# Reshaping a helical minibinder against an aphid Myb/SANT-like protein

The binder covers a surface of helices and loops where lysines and arginines lie among aromatic rings, isoleucines and polar amides. This surface belongs to a putative alcohol dehydrogenase transcription factor Myb/SANT-like protein from Aphidini, possibly a single domain of it.

Target sequence: MSSSKKEWTIDETHKLISDYENNPCLWNPKDIKYKDKLARGEAVRQLAVSFNTSECEIQRKLYGLRNQHAGETRKEKITRTGQGADEMYKSKWIYFESLKFLSTEGNVGRKL

Starting binder, 83 residues with two helices: HSIQEEISAIIKKLYRIYDDLQDIVVVINDIVKILEKMAEESESSEEKEEIEKIISELDKILDSLYDIMNKIHEIILELKKLQ

Predicted starting complex, target first:
């Protein structure tokens, strides 16, 4: 069963993002533990302990961060294909820059 | 309650609203992903155009949600200055 939803402050979310970056098995397809289910599960468990919440809640929050980052990236790429001198879309999401490690230049992510 | 305690309580409520809006954005992004796949698989140019119109409207809603979220963040920062 899913646990109750944690109240995430902006400061806590920034800390989670920093910790997420430091756990590349959770986001980097080139990490040697990326497909290691035990290593990924342990990383999620440790994050749950750090934030005094459930593993399910950590997974929910990380999914939401990845999902919104992908959506913002999509919107930026769409405006680049437009014609003329139209203004390029710039993300207004406060976490977009701190999640830039999810977008590696010249790297093509694999589906999971 | 002191003024400082009241400010802290307001900030906590604003953090909750911010996170709830982010969850709504996630749901809308998931819907957009489904619609993009439907448009790619459509063999009808008319159907594809209709789907793309819906995606465009959802993108406008996302932009509005981001604006609201950014304003909430600005208010939180201003309240922290009072502490």
């Amino acid at each position: 069963m899913s646990s109750s939803k944690k109240e995430w402050t902006i400061d806590e979310t920034h800390k989670l993002i920093s910790d997420y970056e430091n756990n590349p098995c959770l986001w980097n397809p080139k990490d040697i533990k990326y497909k290691d289910k035990l290593a990924r599960g342990e990383a999620v468990r440790q994050l749950a302990v750090s934030f005094n919440t459930s593993e399910c809640e950590i997974q929910r929050k990380l999914y939401g961060l990845r999902n919104q980052h992908a959506g913002e990236t999509r919107k930026e790429k769409i405006t680049r294909t437009g014609q003329g001198a139209d203004e390029m879309y710039k993300s207004k999401w406060i976490y977009f820059e701190s999640l830039k490690f999810l977008s590696t230049e010249g790297n093509v992510g694999r589906k999971l | 309650h002191s003024i400082q305690e009241e400010i802290s309580a307001i900030i906590k409520k604003l953090y909750r609203i911010y996170d709830d809006l982010q969850d709504i954005v996630v749901v809308i992004n998931d819907i957009v992903k489904i619609l993009e796949k439907m448009a790619e698989e459509s063999e009808s140019s008319e159907e594809k155009e209709e789907i793309e119109k819906i995606i465009s409207e959802l993108d406008k809603i996302l932009d509005s949600l981001y604006d609201i979220m950014n304003k909430i963040h600005e208010i939180i920062l201003e309240l922290k200055k009072l502490q």

Every structure and every judgment about binding here comes from computation, with nothing measured. Each design is made from, and compared with, the best so far, called the incumbent. Residues belong to the binder unless assigned to the target.

## Q to Y at position 22, E to Y at 36, N to Y at 70

The calculation disfavors this design. In the incumbent, Q22 grazes the target, E36 forms a salt bridge with target R74, and N70 hydrogen-bonds to the backbone of target K92. With three tyrosines, no reliable pose emerges. The rings may crowd the interface, but none can be blamed individually.

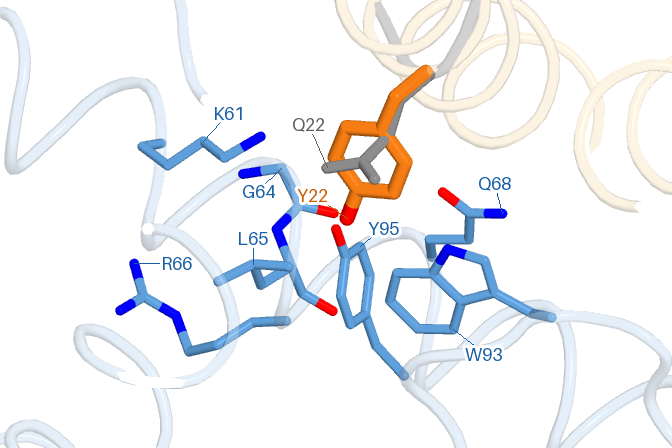
Q to Y at position 22, overlaid on the incumbent's pose, with the old side chain gray, the new one orange and target residues, including K61, Q68 and W93, blue. Only one of the repeated predictions is pictured each time, with dashes for its possible hydrogen bonds; only those that persist from model to model count as bonds in the text.

## K to R at position 12, Q to S at 22, V to Y at 26

This first-helix trio is also disfavored. K12 originally pairs with target E7, and V26 rests against target Y63, G64 and N67. The new binder cannot be placed confidently. Tyrosine may be too large so near the target's helix, though the changes are not separated.

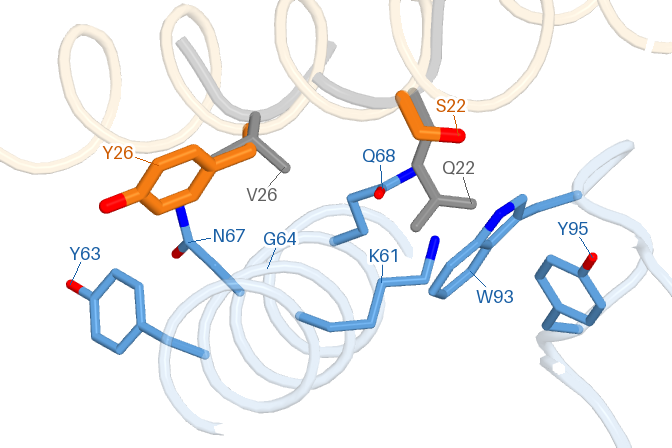
V to Y at position 26 and Q to S at 22, near target Y63, G64 and W93.

## Y to W at position 15

The calculation has no clear preference. Tyrosine lies against target T9 and I10, while tryptophan reaches target I10 and I94. Gains elsewhere around target W93 may be offset by losses, including D19's salt bridge to target K5. Y15 stays.

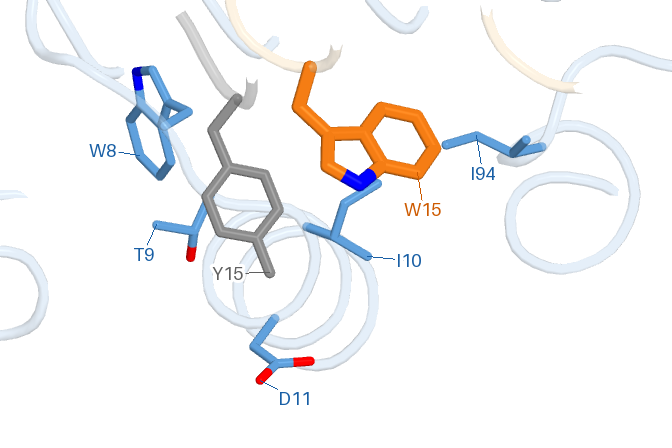
Y to W at position 15, beside target T9, I10 and I94.

## V to R at position 26

Arginine is disfavored. Valine's packing against target Y63, G64 and N67 gives way to an uncertain pose. A long, positive side chain probably fits poorly at this close approach to an already basic surface.

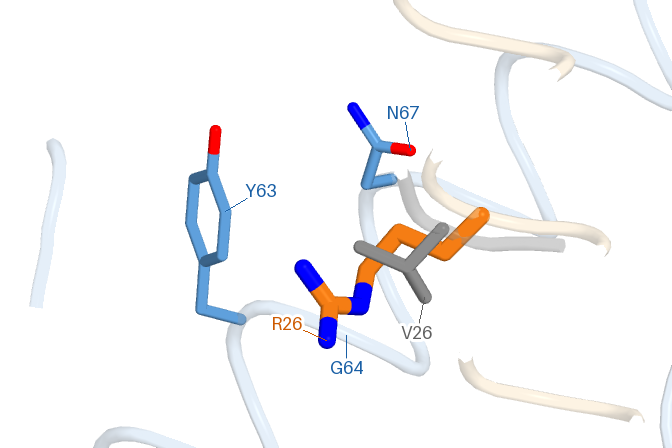
V to R at position 26, facing target Y63, G64 and N67.

## N to A at position 29

Alanine is favored by the calculation and joins the incumbent. This first-helix position trades a hydrogen bond to target N67 for packing against target Q68, while Q22 gains contact with target W93. Alanine is small and suits helices, so it may let its neighbors settle more closely.

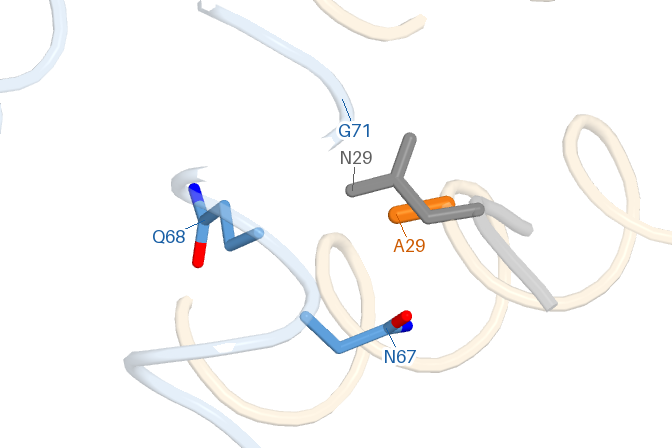
N to A at position 29, with target N67, Q68 and G71.

## Q to E at position 22, V to I at 26, D to E at 59

Together these changes are disfavored. E22 keeps the hydrogen bond to target W93 and adds a salt bridge to target K61. I26 touches target G64, as valine does. On the second helix, E59 loses aspartate's salt bridges to target R74 and K75. That loss may contribute, but the design isolates no cause.

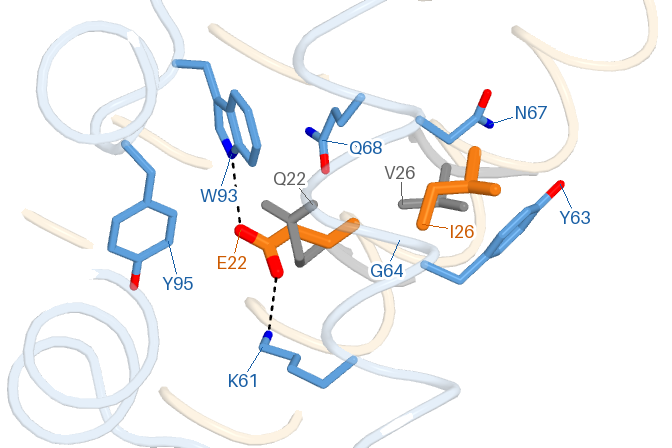
Q to E at position 22 and V to I at 26, near target K61, G64 and W93.

## Y to F at position 15, E to M at 36, H to L at 73

The result is roughly a tie, so the incumbent stays. F15 retains packing against target T9 and I10, M36 leaves target R74 for target R110, and L73 exchanges target I10 for target I94. The more hydrophobic set shifts the pose without a predicted benefit.

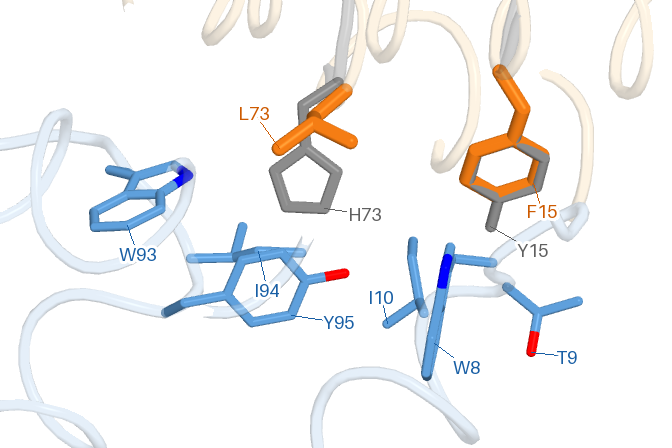
Y to F at position 15 and H to L at 73, near target I10 and I94, with the old binder overlaid on the new pose.

## Q to E at position 22, Y to L at 66, K to Q at 80

The calculation disfavors this combination, and no dependable pose results. In the incumbent, Q22 contacts target W93 and K80 hardly reaches the target. Y66 hydrogen-bonds to target Q68 and E72 and lies against target K92 and W93. Leucine lacks both hydroxyl and ring, making it a plausible but unproven cause.

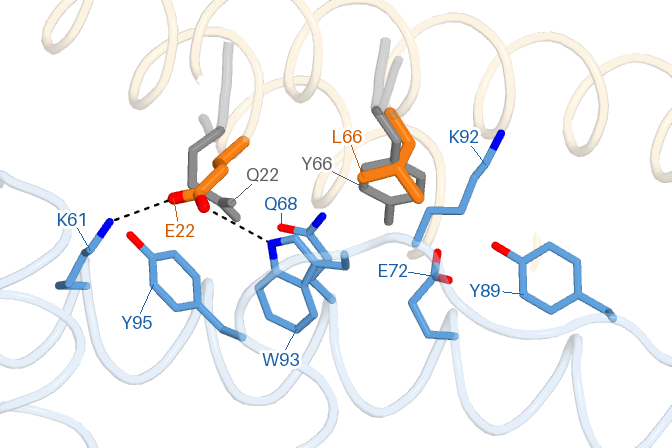
Y to L at position 66 and Q to E at 22, among target Q68, E72, K92 and W93.

## D to S at position 19, D to N at 20, V to T at 25

This design is strongly favored, and all three changes carry forward. S19 gives up salt bridges to target K5 and K61 for a hydrogen bond to the backbone of target W8. N20 loses its link to target K5. T25, shaped like valine but bearing a hydroxyl, turns packing against target Q68 into a hydrogen bond.

Exposed salt bridges often contribute little because water competes for the charges. Well-placed neutral groups may serve this stretch better, although the credit belongs to the set.

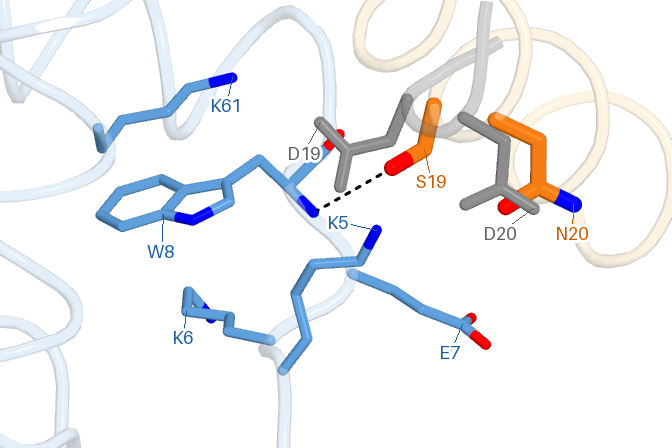
D to S at position 19 and D to N at 20, near target K5, W8 and K61.

## V to I at position 26, A to Q at 29, E to D at 36

The calculation strongly disfavors these changes. I26 adds contact with target Q68, which position 29 still touches, and the shorter D36 loses the salt bridge to target R74. Hydrogen bonds to target W8 and W93 also vanish, suggesting that added bulk may unsettle the first helix.

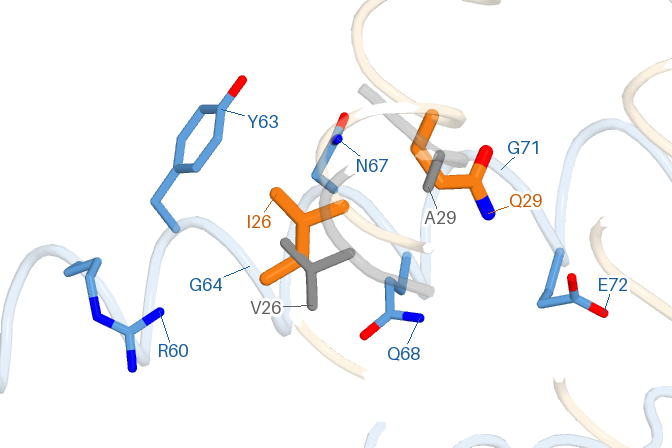
V to I at position 26 and A to Q at 29, facing target G64, N67 and Q68.

## D to E at position 59

This change is neither favored nor disfavored, and D59 stays. Glutamate still lies against target K75 but loses the salt bridges to target R74 and K75. Those bridges apparently matter little here, which weakens them as an explanation for the earlier design containing E59.

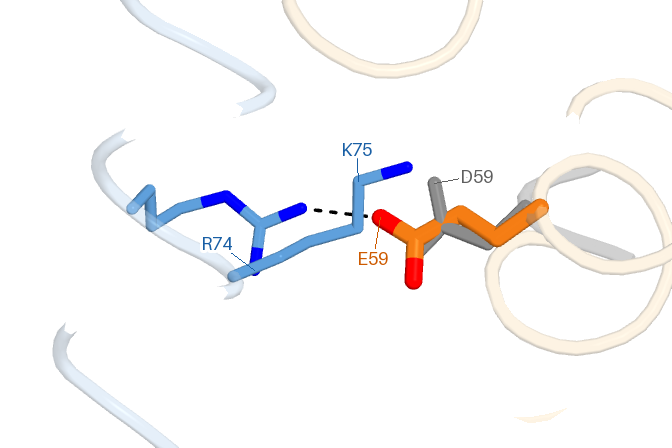
D to E at position 59, beside target R74 and K75.

## E to Q at position 36

Glutamine comes out about level and is not kept. It preserves packing against target R74 and replaces the salt bridge with a hydrogen bond, so a neutral polar partner seems sufficient.

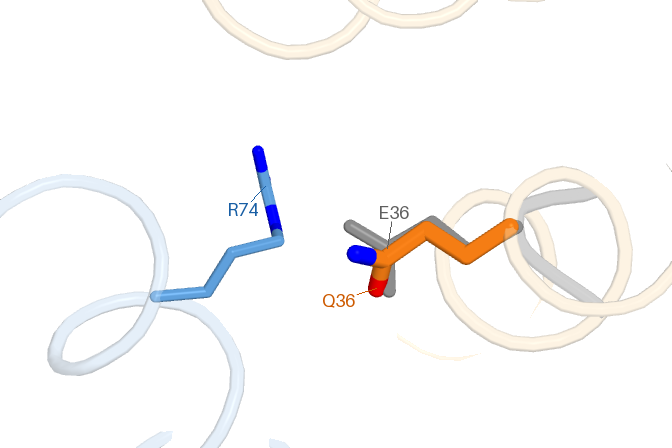
E to Q at position 36, beside target R74.

## Q to E at position 22

The calculation favors this change, giving a new incumbent. Glutamine's hydrogen bonds to target Q68 and W93 give way to a salt bridge with target K61. Elsewhere, D63 gains packing against target Y89, while S19 loses its hydrogen bond.

E22 may supply the partner that target K61 lost with D19. Its two earlier, disfavored appearances involve other changes and a binder still carrying D19, so a group's outcome need not apply to each member.

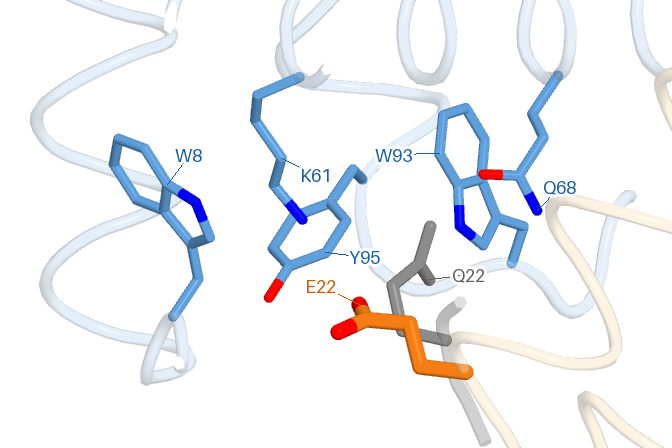
Q to E at position 22, among target K61, Q68 and W93.

## V to I at position 32

The calculation is indifferent, and valine remains. Both side chains only brush target R74, so the extra carbon seems to find little to do.

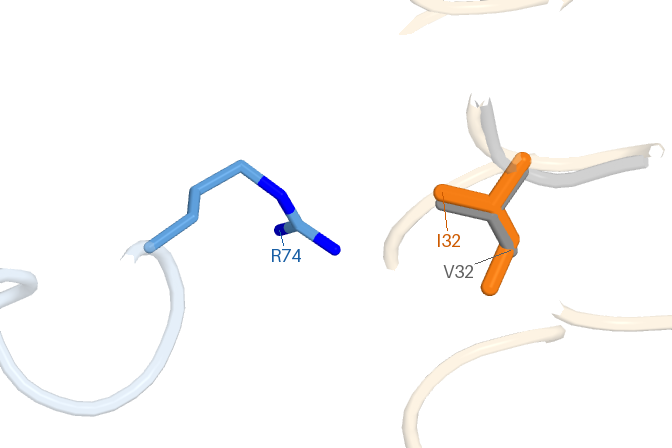
V to I at position 32, near target R74.

## V to I at position 26

Isoleucine is disfavored. Valine now just skims target Q68, and isoleucine skims target R60 as well, while Y15 loses packing against target T9. These faint contacts do not explain the outcome well, but it fits the pattern of larger residues faring poorly here.

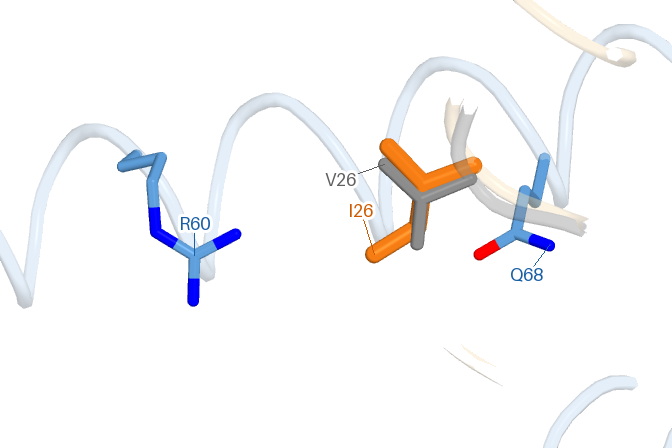
V to I at position 26, near target R60 and Q68.

## D to E at position 59, K to D at 71, K to Q at 80

This second-helix set is disfavored by the calculation. E59 keeps aspartate's contacts with target R74 and K75, and positions 71 and 80 have no lasting target contact before or after. The contacts leave the result unexplained.

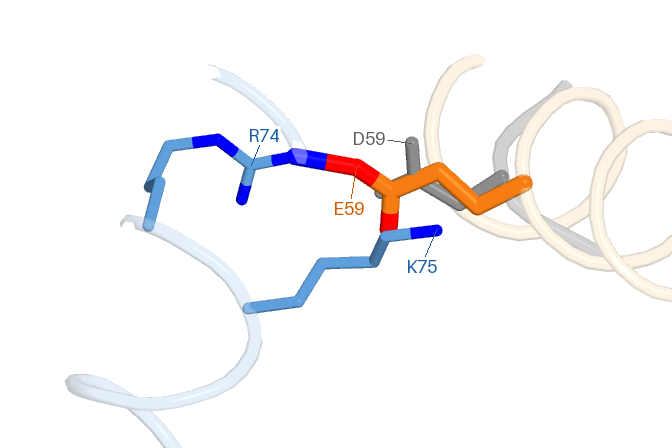
D to E at position 59, with target R74 and K75.

## K to E at position 60

Reversing this charge makes no clear difference, and K60 stays. Neither side chain consistently reaches the target.

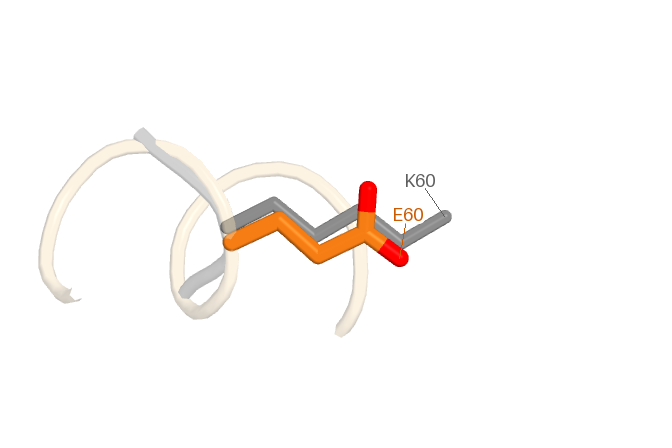
K to E at position 60, with no target residue close enough to draw.

## V to I at position 26, S to T at 42, D to E at 59

The design is strongly disfavored. Position 26 still makes only glancing contact, loop position 42 has no stable target partner, and E59 adds a salt bridge to target K75. Isoleucine probably contributes, given its result alone, but the contacts do not account for so large a drop.

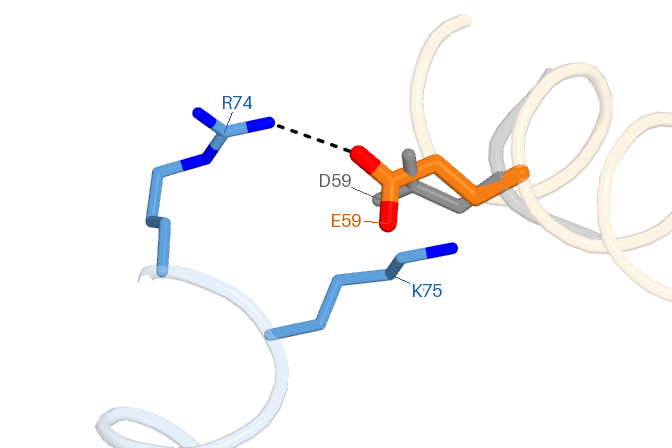
D to E at position 59, facing target R74 and K75.

## What this target wants from a binder

The best design carries D to S at position 19, D to N at 20, Q to E at 22, V to T at 25 and N to A at 29. The calculation strongly favors it over the start and models its interface confidently.

Final sequence: HSIQEEISAIIKKLYRIYSNLEDITVVIADIVKILEKMAEESESSEEKEEIEKIISELDKILDSLYDIMNKIHEIILELKKLQ

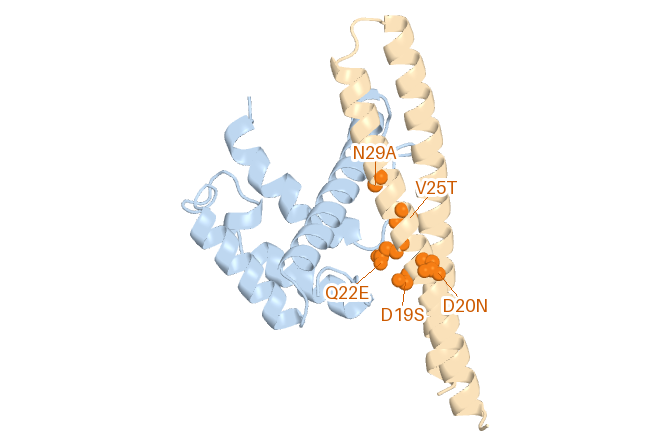
The final complex, with the target pale blue, the binder pale orange and the changed side chains as orange spheres.

On the first helix, the predictions favor glutamate at 22 facing target K61, compact valine at 26 and small alanine at 29 against target Q68. They favor neutral polar residues at 19, 20 and 25 as a set, with T25 hydrogen-bonding to target Q68. Aromatic Y15 and Y18 cover target T9 and I10, and position 15 tolerates other rings. Position 36 accepts glutamate or glutamine opposite target R74.

On the second helix, the favored design keeps Y66 against target Q68, K92 and W93, N70 at the backbone of target K92, and acids at 59 and 63 beside target R74 and K75. Their individual importance is largely untested.

The predictions argue most clearly against enlarging position 26. From combined changes alone, they also caution against bulk at 22, 29 and 70, shortening the acid at 36, and removing the ring at 66.